Tuning a nanobody against a clostridial Se/S carrier-like domain

A leucine on one of the target's helices offers a greasy foothold in a site rich in arginines. The target is a putative Se/S carrier protein-like domain-containing protein from Clostridia, possibly just one domain of it, and the binder is a nanobody.

Target: MTILAVFRSRAQCMDYAGRLYKYGVAAQTVSAPKEAHIGCGLCVRFDSAAFVRAQAVLRLGRYSAFKGFYKMEYRNGRPVVAPYSAVYGG

Starting nanobody: QVQLVESGGGVVQPGRSLRLSCAASGSISRIFGMGWYRQAPGKQRELVASIPIKYGRTNYADSVKGRFTISRDNSKNTMYLQMNSLKPEDTAVYYCYALSLDDDDDNSLGAEEYWGQGTQVTVSS

The predicted pose of the binder on its target:
Amino acid sequence: MTILAVFRSRAQCMDYAGRLYKYGVAAQTVSAPKEAHIGCGLCVRFDSAAFVRAQAVLRLGRYSAFKGFYKMEYRNGRPVVAPYSAVYGG
Amino acid sequence: QVQLVESGGGVVQPGRSLRLSCAASGSISRIFGMGWYRQAPGKQRELVASIPIKYGRTNYADSVKGRFTISRDNSKNTMYLQMNSLKPEDTAVYYCYALSLDDDDDNSLGAEEYWGQGTQVTVSS
Repeated sequence: MTILAVFRSRAQCMDYAGRLYKYGVAAQTVSAPKEAHIGCGLCVRFDSAAFVRAQAVLRLGRYSAFKGFYKMEYRNGRPVVAPYSAVYGG
Repeated sequence: QVQLVESGGGVVQPGRSLRLSCAASGSISRIFGMGWYRQAPGKQRELVASIPIKYGRTNYADSVKGRFTISRDNSKNTMYLQMNSLKPEDTAVYYCYALSLDDDDDNSLGAEEYWGQGTQVTVSS
């Protein structure tokens, strides 16, 4: 399952992606999909297996432009994006 | 595993300073970040300051910015919080925390949290 971390700041998004890489999380910066209806935004994309580590790295960095985590799925060949929340340590 | 021991708390008058220390011991090679949380009576635990061990910069809560300084001794496994210009609203139990990678399993991408027992800071006249 694909997770998107959405930012209003290009600089914070890129910093987060770089920090995730340094902590062993494969992550890429991408534009938010139109289907998400979250406006113009830059996202960091990573696999849900890394969510706990990605969340810990986010909290350590205090990213003020962070808007939320979202999950991305495909239905009928189109991406569907919804808010993703998980209990910490969960 | 990781053990965290705080020290330096106490009772002080407004405007005074305190320095908290957090000594880390045990399996500390995988720690990638440390910081301080505080919890006042009846409130949720809140982040005060954080410091990444290798990559990134320190961060502060808005309420303490310019008054508190987090630091780490590179030659020791000790983190500090210098608290200047203390106010009554800074009264809380202060907890040291650490984040560690849990890569003992080849495919794990988790993290472990460790917490100290807390040290009381009371600012009152």

All structures and changes in binding here come from computer prediction, not from lab measurement. Numbering is sequential along each chain, not an antibody scheme. Changes are always in the nanobody, and each mutant is built on and compared with the baseline, the best design so far.

1. Problem: In CDR3, Leu109 packs against target Ala49 and Ala50 and forms a backbone hydrogen bond with target Arg53. What does L109I do? Solution: The mutant is a better predicted binder and becomes the baseline. Ile109 holds no steady contact, and binder Gly110 loses its hydrogen bond to Arg53. However, binder Phe32 reaches target Ala56 and binder Asn59 hydrogen-bonds to target Arg19, so the benefit may be indirect.

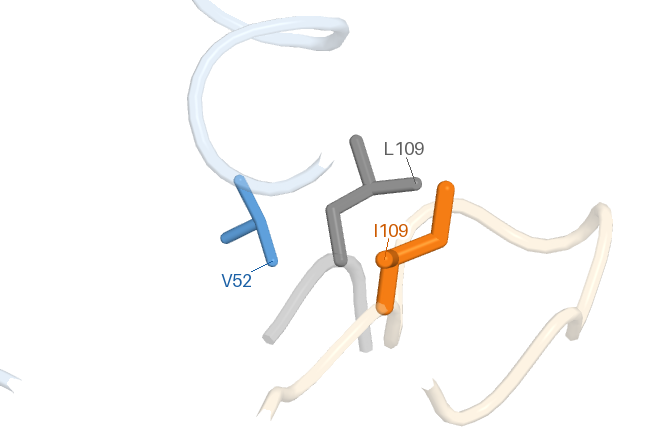
L109I near target Val52, with the old binder overlaid on the new pose; close-ups show old side chains gray, new ones orange and target residues blue. In every panel, a dashed line is a polar contact in that particular model; the discussion ignores those that don't recur across predictions.

2. Problem: Phe32 in CDR1 lies against target Tyr23, Arg53, Ala56, Val57 and Leu60. Arg57 in CDR2 forms a salt bridge with target Asp15 and rests on the like-charged target Arg19. How does F32Y+R57F fare? Solution: It is a poorer predicted binder, with no reliable pose. A hydroxyl in a greasy patch or the loss of the salt bridge could be responsible.

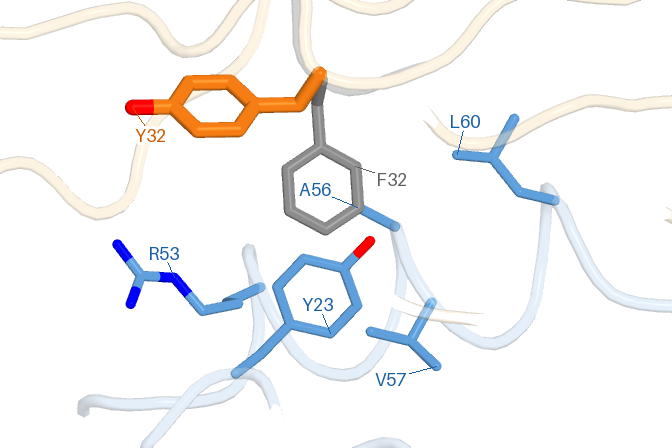
F32Y overlaid on the earlier pose, with target Tyr23, Arg53, Ala56, Val57 and Leu60.

3. Problem: Binder Arg57 pairs with target Asp15, binder Asp103 pairs with target Arg53, and Ile109 has no lasting partner. What follows from R57K+D103S+I109W? Solution: The result is a poorer predicted binder that cannot be placed confidently. Disturbing the salt bridges or adding a bulky ring may be the cause.

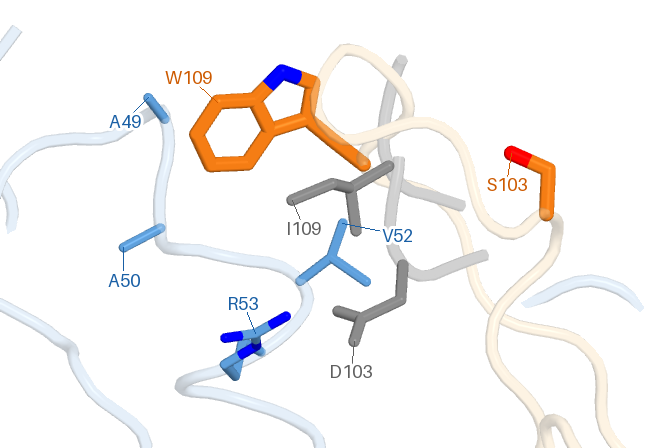
I109W and D103S overlaid on the earlier pose, with target Ala49, Ala50, Val52 and Arg53.

4. Problem: Pro52 in CDR2 only grazes target Tyr23, as Gly110 in CDR3 does target Val52. What about P52F+G110F? Solution: This is a better predicted binder and the new baseline. Phe52 nestles among target Arg19, Tyr23, Val57, Leu60 and Gly61, while Phe110 meets target Gly89. Binder Leu47 and Tyr97 also close on Leu60. Fuller burial of this nonpolar patch plausibly helps, though the two changes are not separated here.

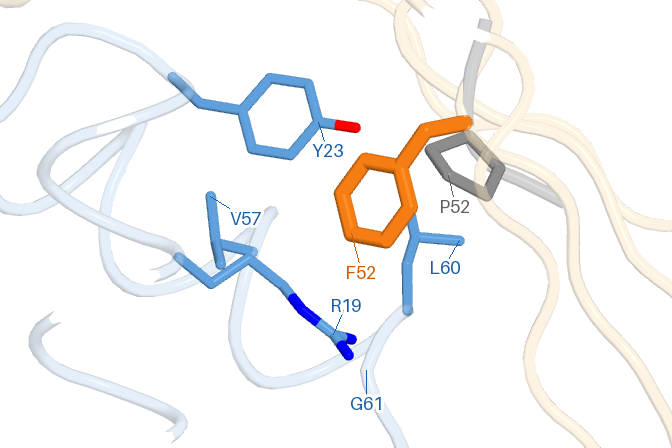
P52F with target Arg19, Tyr23, Val57, Leu60 and Gly61.

5. Problem: Ser108 in CDR3 has no stable contact with the target. Does S108M matter? Solution: Predicted binding is about the same, and the baseline stays. Met108 finds no steady partner either.

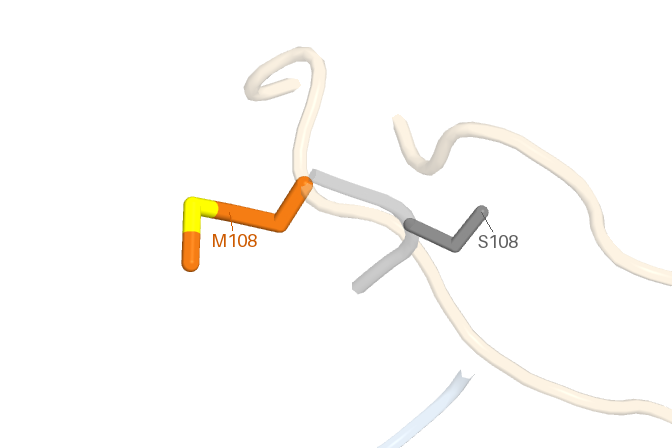
S108M, with the old binder overlaid on the new pose and no target residue close enough to draw.

6. Problem: Binder Phe52 sits among target Arg19, Tyr23, Val57, Leu60 and Gly61. What is the effect of F52W? Solution: Tryptophan makes a poorer predicted binder. It keeps these partners except Gly61, which binder Asn59 also loses, and binder Leu47 leaves Leu60. Although binder Tyr55 gains a hydrogen bond to the target Lys22 backbone, the larger ring seems to loosen the surrounding fit.

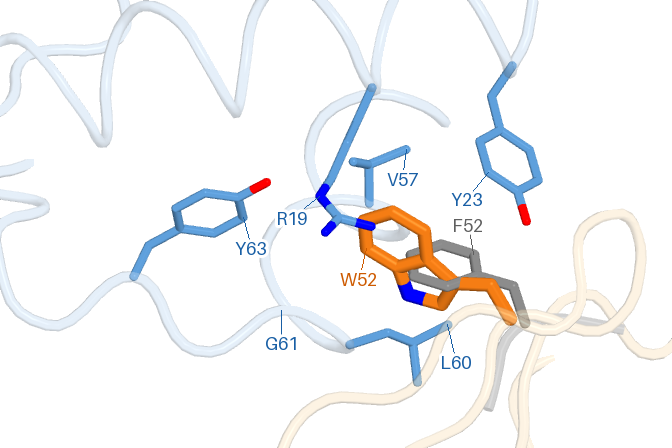
F52W with target Arg19, Tyr23, Val57, Leu60, Gly61 and Tyr63.

7. Problem: Ser50 in CDR2 touches target Leu60 and hydrogen-bonds to its backbone. How does S50K compare? Solution: It is a far poorer predicted binder, and no trustworthy pose emerges. A long, charged side chain probably cannot fit where serine makes its close hydrogen bond.

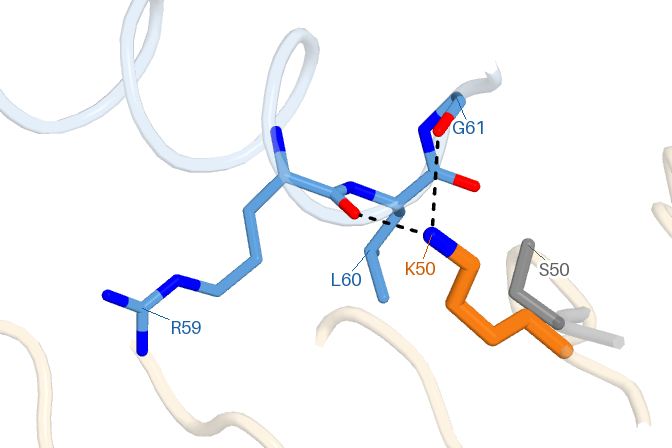
S50K with target Arg59, Leu60 and Gly61.

8. Problem: In CDR2, the Lys54 backbone hydrogen-bonds to target Tyr23, and Tyr55 leans on target Lys22 and Tyr23. Asn107 in CDR3 has no steady contact. What does K54M+Y55D+N107G do? Solution: A far better predicted binder results, and it becomes the baseline. Met54 packs against Lys22 and Tyr23, Asp55 forms salt bridges with target Arg19 and Lys22, and Gly107 stays free. Binder Asn59 trades its Arg19 hydrogen bond for packing on target Arg62. Swapping positive charge for negative likely suits this basic patch.

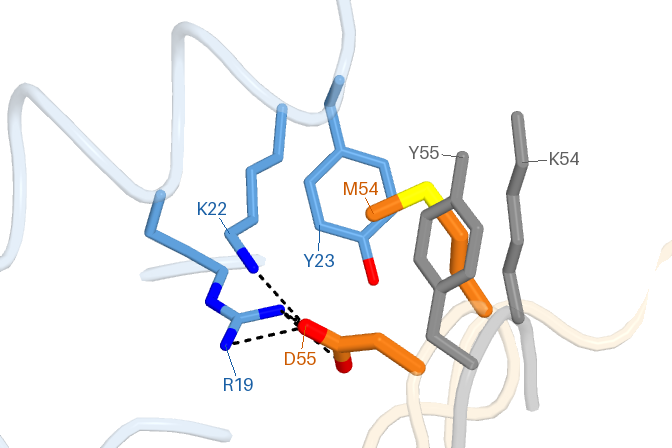
Y55D and K54M with target Arg19, Lys22 and Tyr23.

9. Problem: Binder Met54 rests on target Lys22 and Tyr23. What happens with M54L? Solution: The mutant is an equally good predicted binder, or nearly so, and Met54 is kept. Leucine touches the same residues, suggesting that either aliphatic side chain serves.

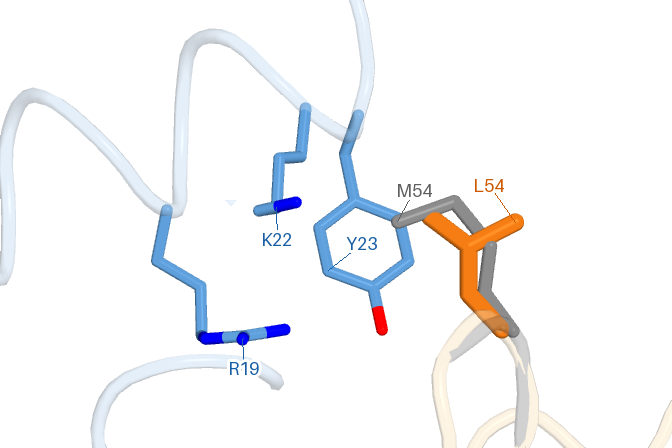
M54L with target Arg19, Lys22 and Tyr23.

10. Problem: Binder Asp55 pairs with target Arg19 and Lys22, while binder Phe110 brushes target Val52. How does D55Y+F110G fare? Solution: Restoring these starting residues gives a far poorer predicted binder. Tyr55 packs on Lys22 and target Tyr23 without the salt bridges, and Gly110 still brushes Val52. Binder Met54 loses Lys22, and binder Tyr60 loses its backbone hydrogen bond to target Arg62. The missing charge is the likeliest cause.

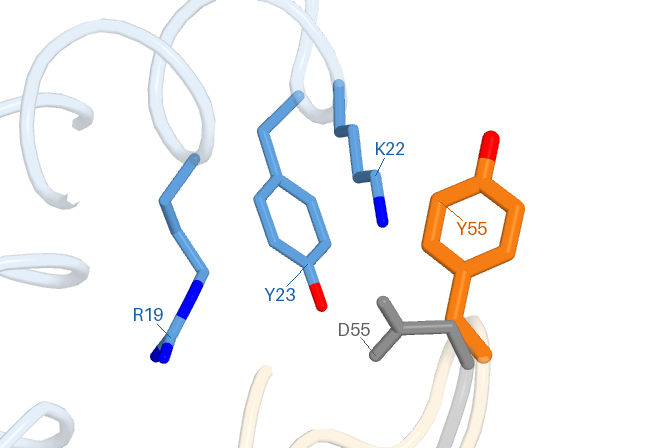
D55Y with target Arg19, Lys22 and Tyr23.

11. Problem: Tyr97 in CDR3 lies against target Leu60. What does Y97W bring? Solution: It is neither a better nor a poorer predicted binder, so the baseline stands. Trp97 keeps Leu60 and adds target Arg59, to which binder Tyr37 now hydrogen-bonds. Binder Leu99 loses Leu60, however, so gains and losses may cancel.

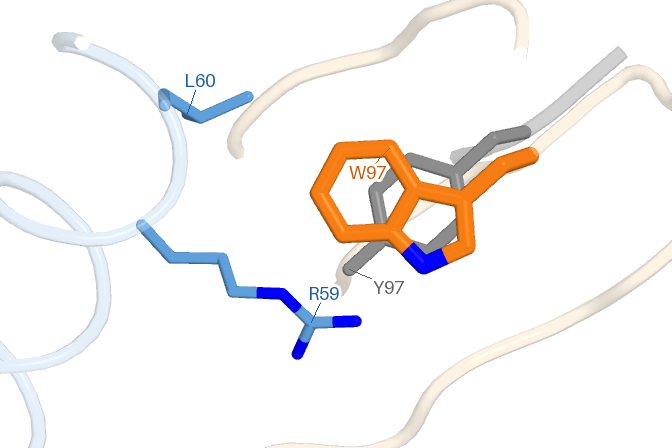
Y97W with target Arg59 and Leu60.

12. Problem: Binder Ser50 and Asn59 hydrogen-bond to the backbone of target Leu60, and binder Asp55 pairs with target Arg19 and Lys22. What comes of S50R+D55K+N59Q? Solution: This mutant has no dependable pose and is a far poorer predicted binder. It lengthens both hydrogen-bonding side chains and brings positive charges to a basic surface, any of which could hurt.

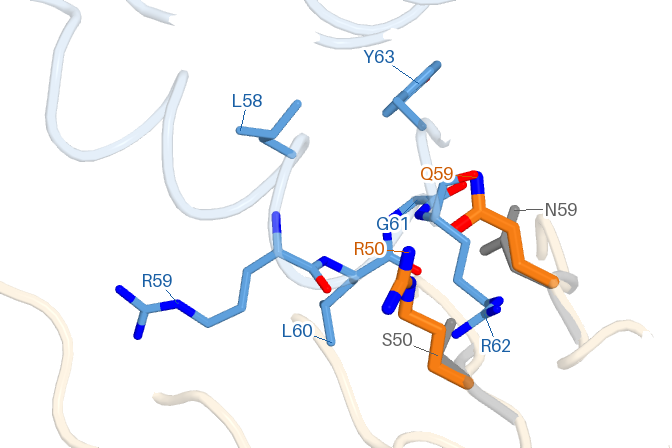
N59Q and S50R overlaid on the earlier pose, with target Leu58 through Tyr63.

13. Problem: Binder Phe110 makes only glancing contact with target Val52. What does F110G do alone? Solution: Predicted binding hardly moves, and Phe110 stays. Gly110 has no steady contact, so the ring appears dispensable. This points to D55Y as the damaging change in mutant 10, and suggests that P52F drives the gain in mutant 4.

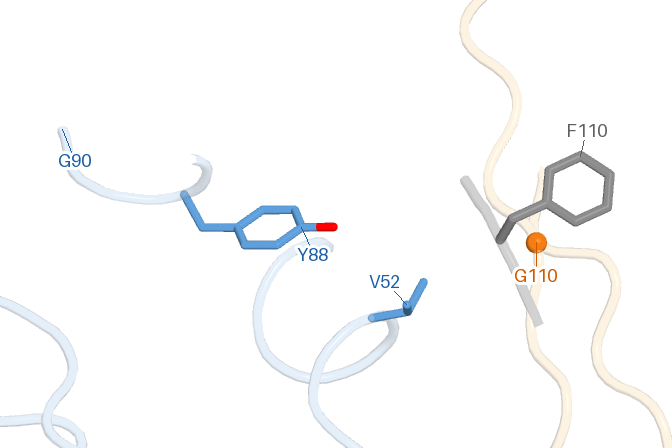
F110G with target Val52, Tyr88 and Gly90.

14. Problem: Glu113 in CDR3 forms a salt bridge with target Arg59. How does E113T compare? Solution: Threonine yields a far poorer predicted binder. It still hydrogen-bonds to Arg59, but a short neutral group is apparently no substitute for the charge pair.

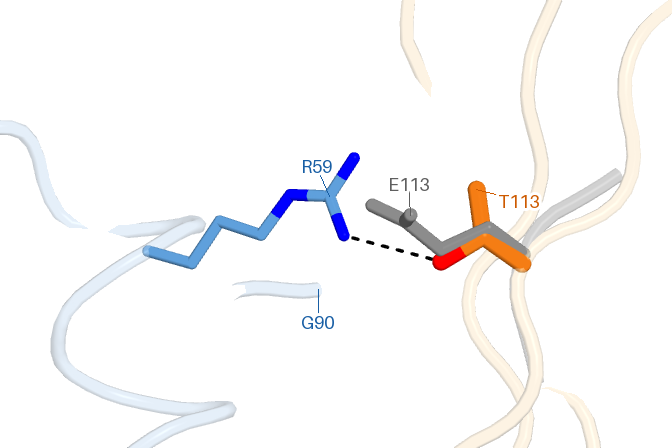
E113T with target Arg59 and Gly90.

15. Problem: In CDR3, Leu99 packs against target Ala56 and Leu60, and Ile109 now touches target Val52 and Arg53. What about L99A+I109L? Solution: The pair makes a far poorer predicted binder. Ala99 scarcely reaches its partners, and Leu109 keeps only Arg53. Binder Phe32 loses Ala56, and binder Met54 loses target Lys22 and Tyr23. Thinner packing seems to loosen the wider interface, though neither change can be singled out.

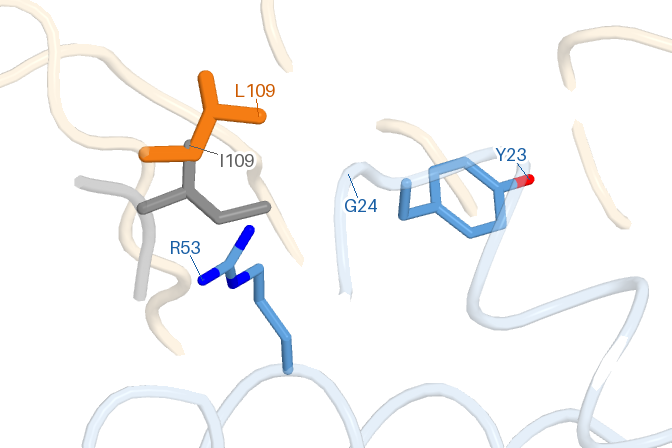
I109L with target Tyr23, Gly24 and Arg53, the old binder overlaid on the new pose.

16. Problem: Binder Met54 lies on target Lys22 and Tyr23. Binder Phe110 and Ala111 skim target Val52, with Ala111 also skimming target Tyr88. What does M54Y+F110E+A111V do? Solution: It is a far poorer predicted binder, and the pose shifts. Tyr54 now hydrogen-bonds to target Arg59, Val111 meets Tyr23, Glu110 has no steady partner, and binder Leu99 leaves target Leu60. The larger residues at 54 or 111 may not fit the earlier arrangement.

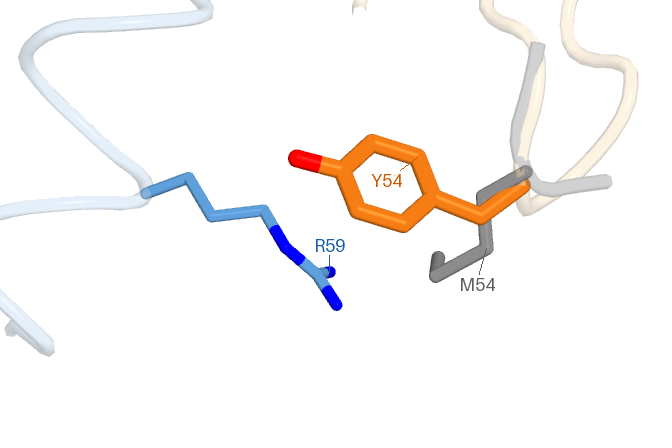
M54Y with target Arg59, the old binder overlaid on the new pose.

17. Problem: The ring of binder Phe52 touches target Arg19, Tyr23, Val57, Leu60 and Gly61. What is the effect of F52M? Solution: With methionine, the nanobody is a far poorer predicted binder. Met52 misses Arg19 and Gly61, and binder Leu47 stops packing on target Arg62, although binder Asp55 gains a hydrogen bond to Tyr23. Since tryptophan also falls short, the pocket seems to favor phenylalanine's particular size and shape.

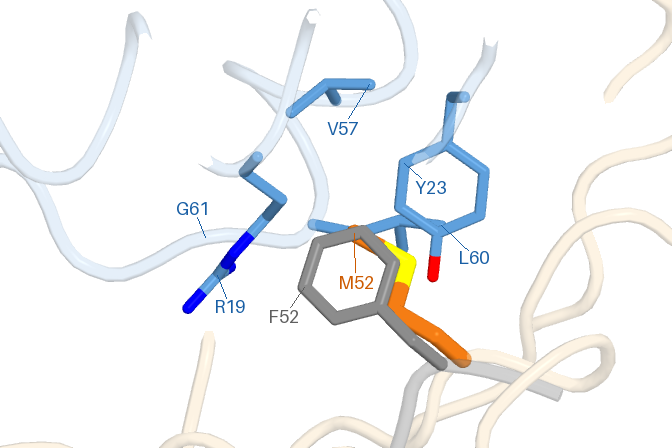
F52M with target Arg19, Tyr23, Val57, Leu60 and Gly61.

18. Problem: Binder Arg57 pairs with target Asp15, binder Leu101 packs against target Arg53 and Ala56, and binder Phe110 grazes target Val52. How does R57K+L101D+F110E fare? Solution: The outcome is a far poorer predicted binder. Asp101 forms a salt bridge with Arg53, and the Glu110 backbone hydrogen-bonds to it. But Lys57 loses Asp15, and binder Phe32 pulls away from target Ala56, Val57 and Leu60. The new polar contacts probably cannot repay these losses.

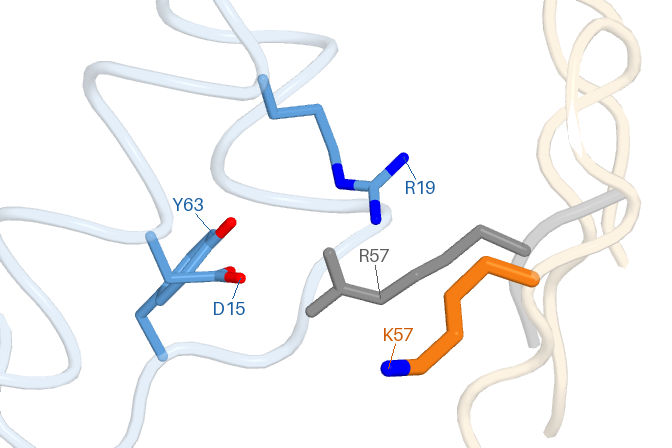
R57K with target Asp15, Arg19 and Tyr63.

The best design overall is mutant 8, which carries P52F+K54M+Y55D+N107G+L109I+G110F. It is a far better predicted binder than the start, and its interface is modelled with confidence.

Final nanobody: QVQLVESGGGVVQPGRSLRLSCAASGSISRIFGMGWYRQAPGKQRELVASIFIMDGRTNYADSVKGRFTISRDNSKNTMYLQMNSLKPEDTAVYYCYALSLDDDDDGSIFAEEYWGQGTQVTVSS

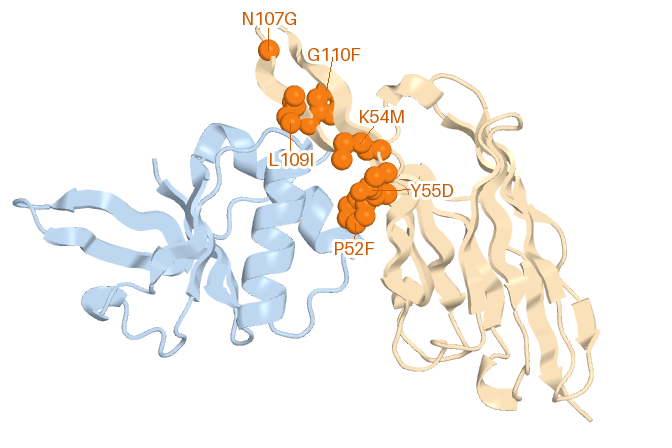
The whole final complex, with the target pale blue, the binder pale orange and side chains that differ from the start as orange spheres.

The predictions favor a binder that covers the target's nonpolar patch of Tyr23, Ala56, Val57 and Leu60. Binder Phe32, Phe52, Leu99 and Leu101 supply the core, with phenylalanine preferred at 52 over tryptophan, methionine and, apparently, proline. Around them, methionine or leucine serves at 54, either tyrosine or tryptophan at 97, and isoleucine is favored over leucine at 109. Binder Ser50 and Asn59 offer short polar side chains to the target Leu60 backbone.

At the rim, the predictions favor matched charges: binder Asp55 for target Arg19 and Lys22, and binder Glu113 for target Arg59. Binder Arg57 pairs with target Asp15, though it is only ever changed alongside other residues. Binder positions 108 and 110 appear to contribute little. The things to avoid are long basic side chains at 50, losing the acid at 55 or 113, and probably any shrinking or charging of the core leucines.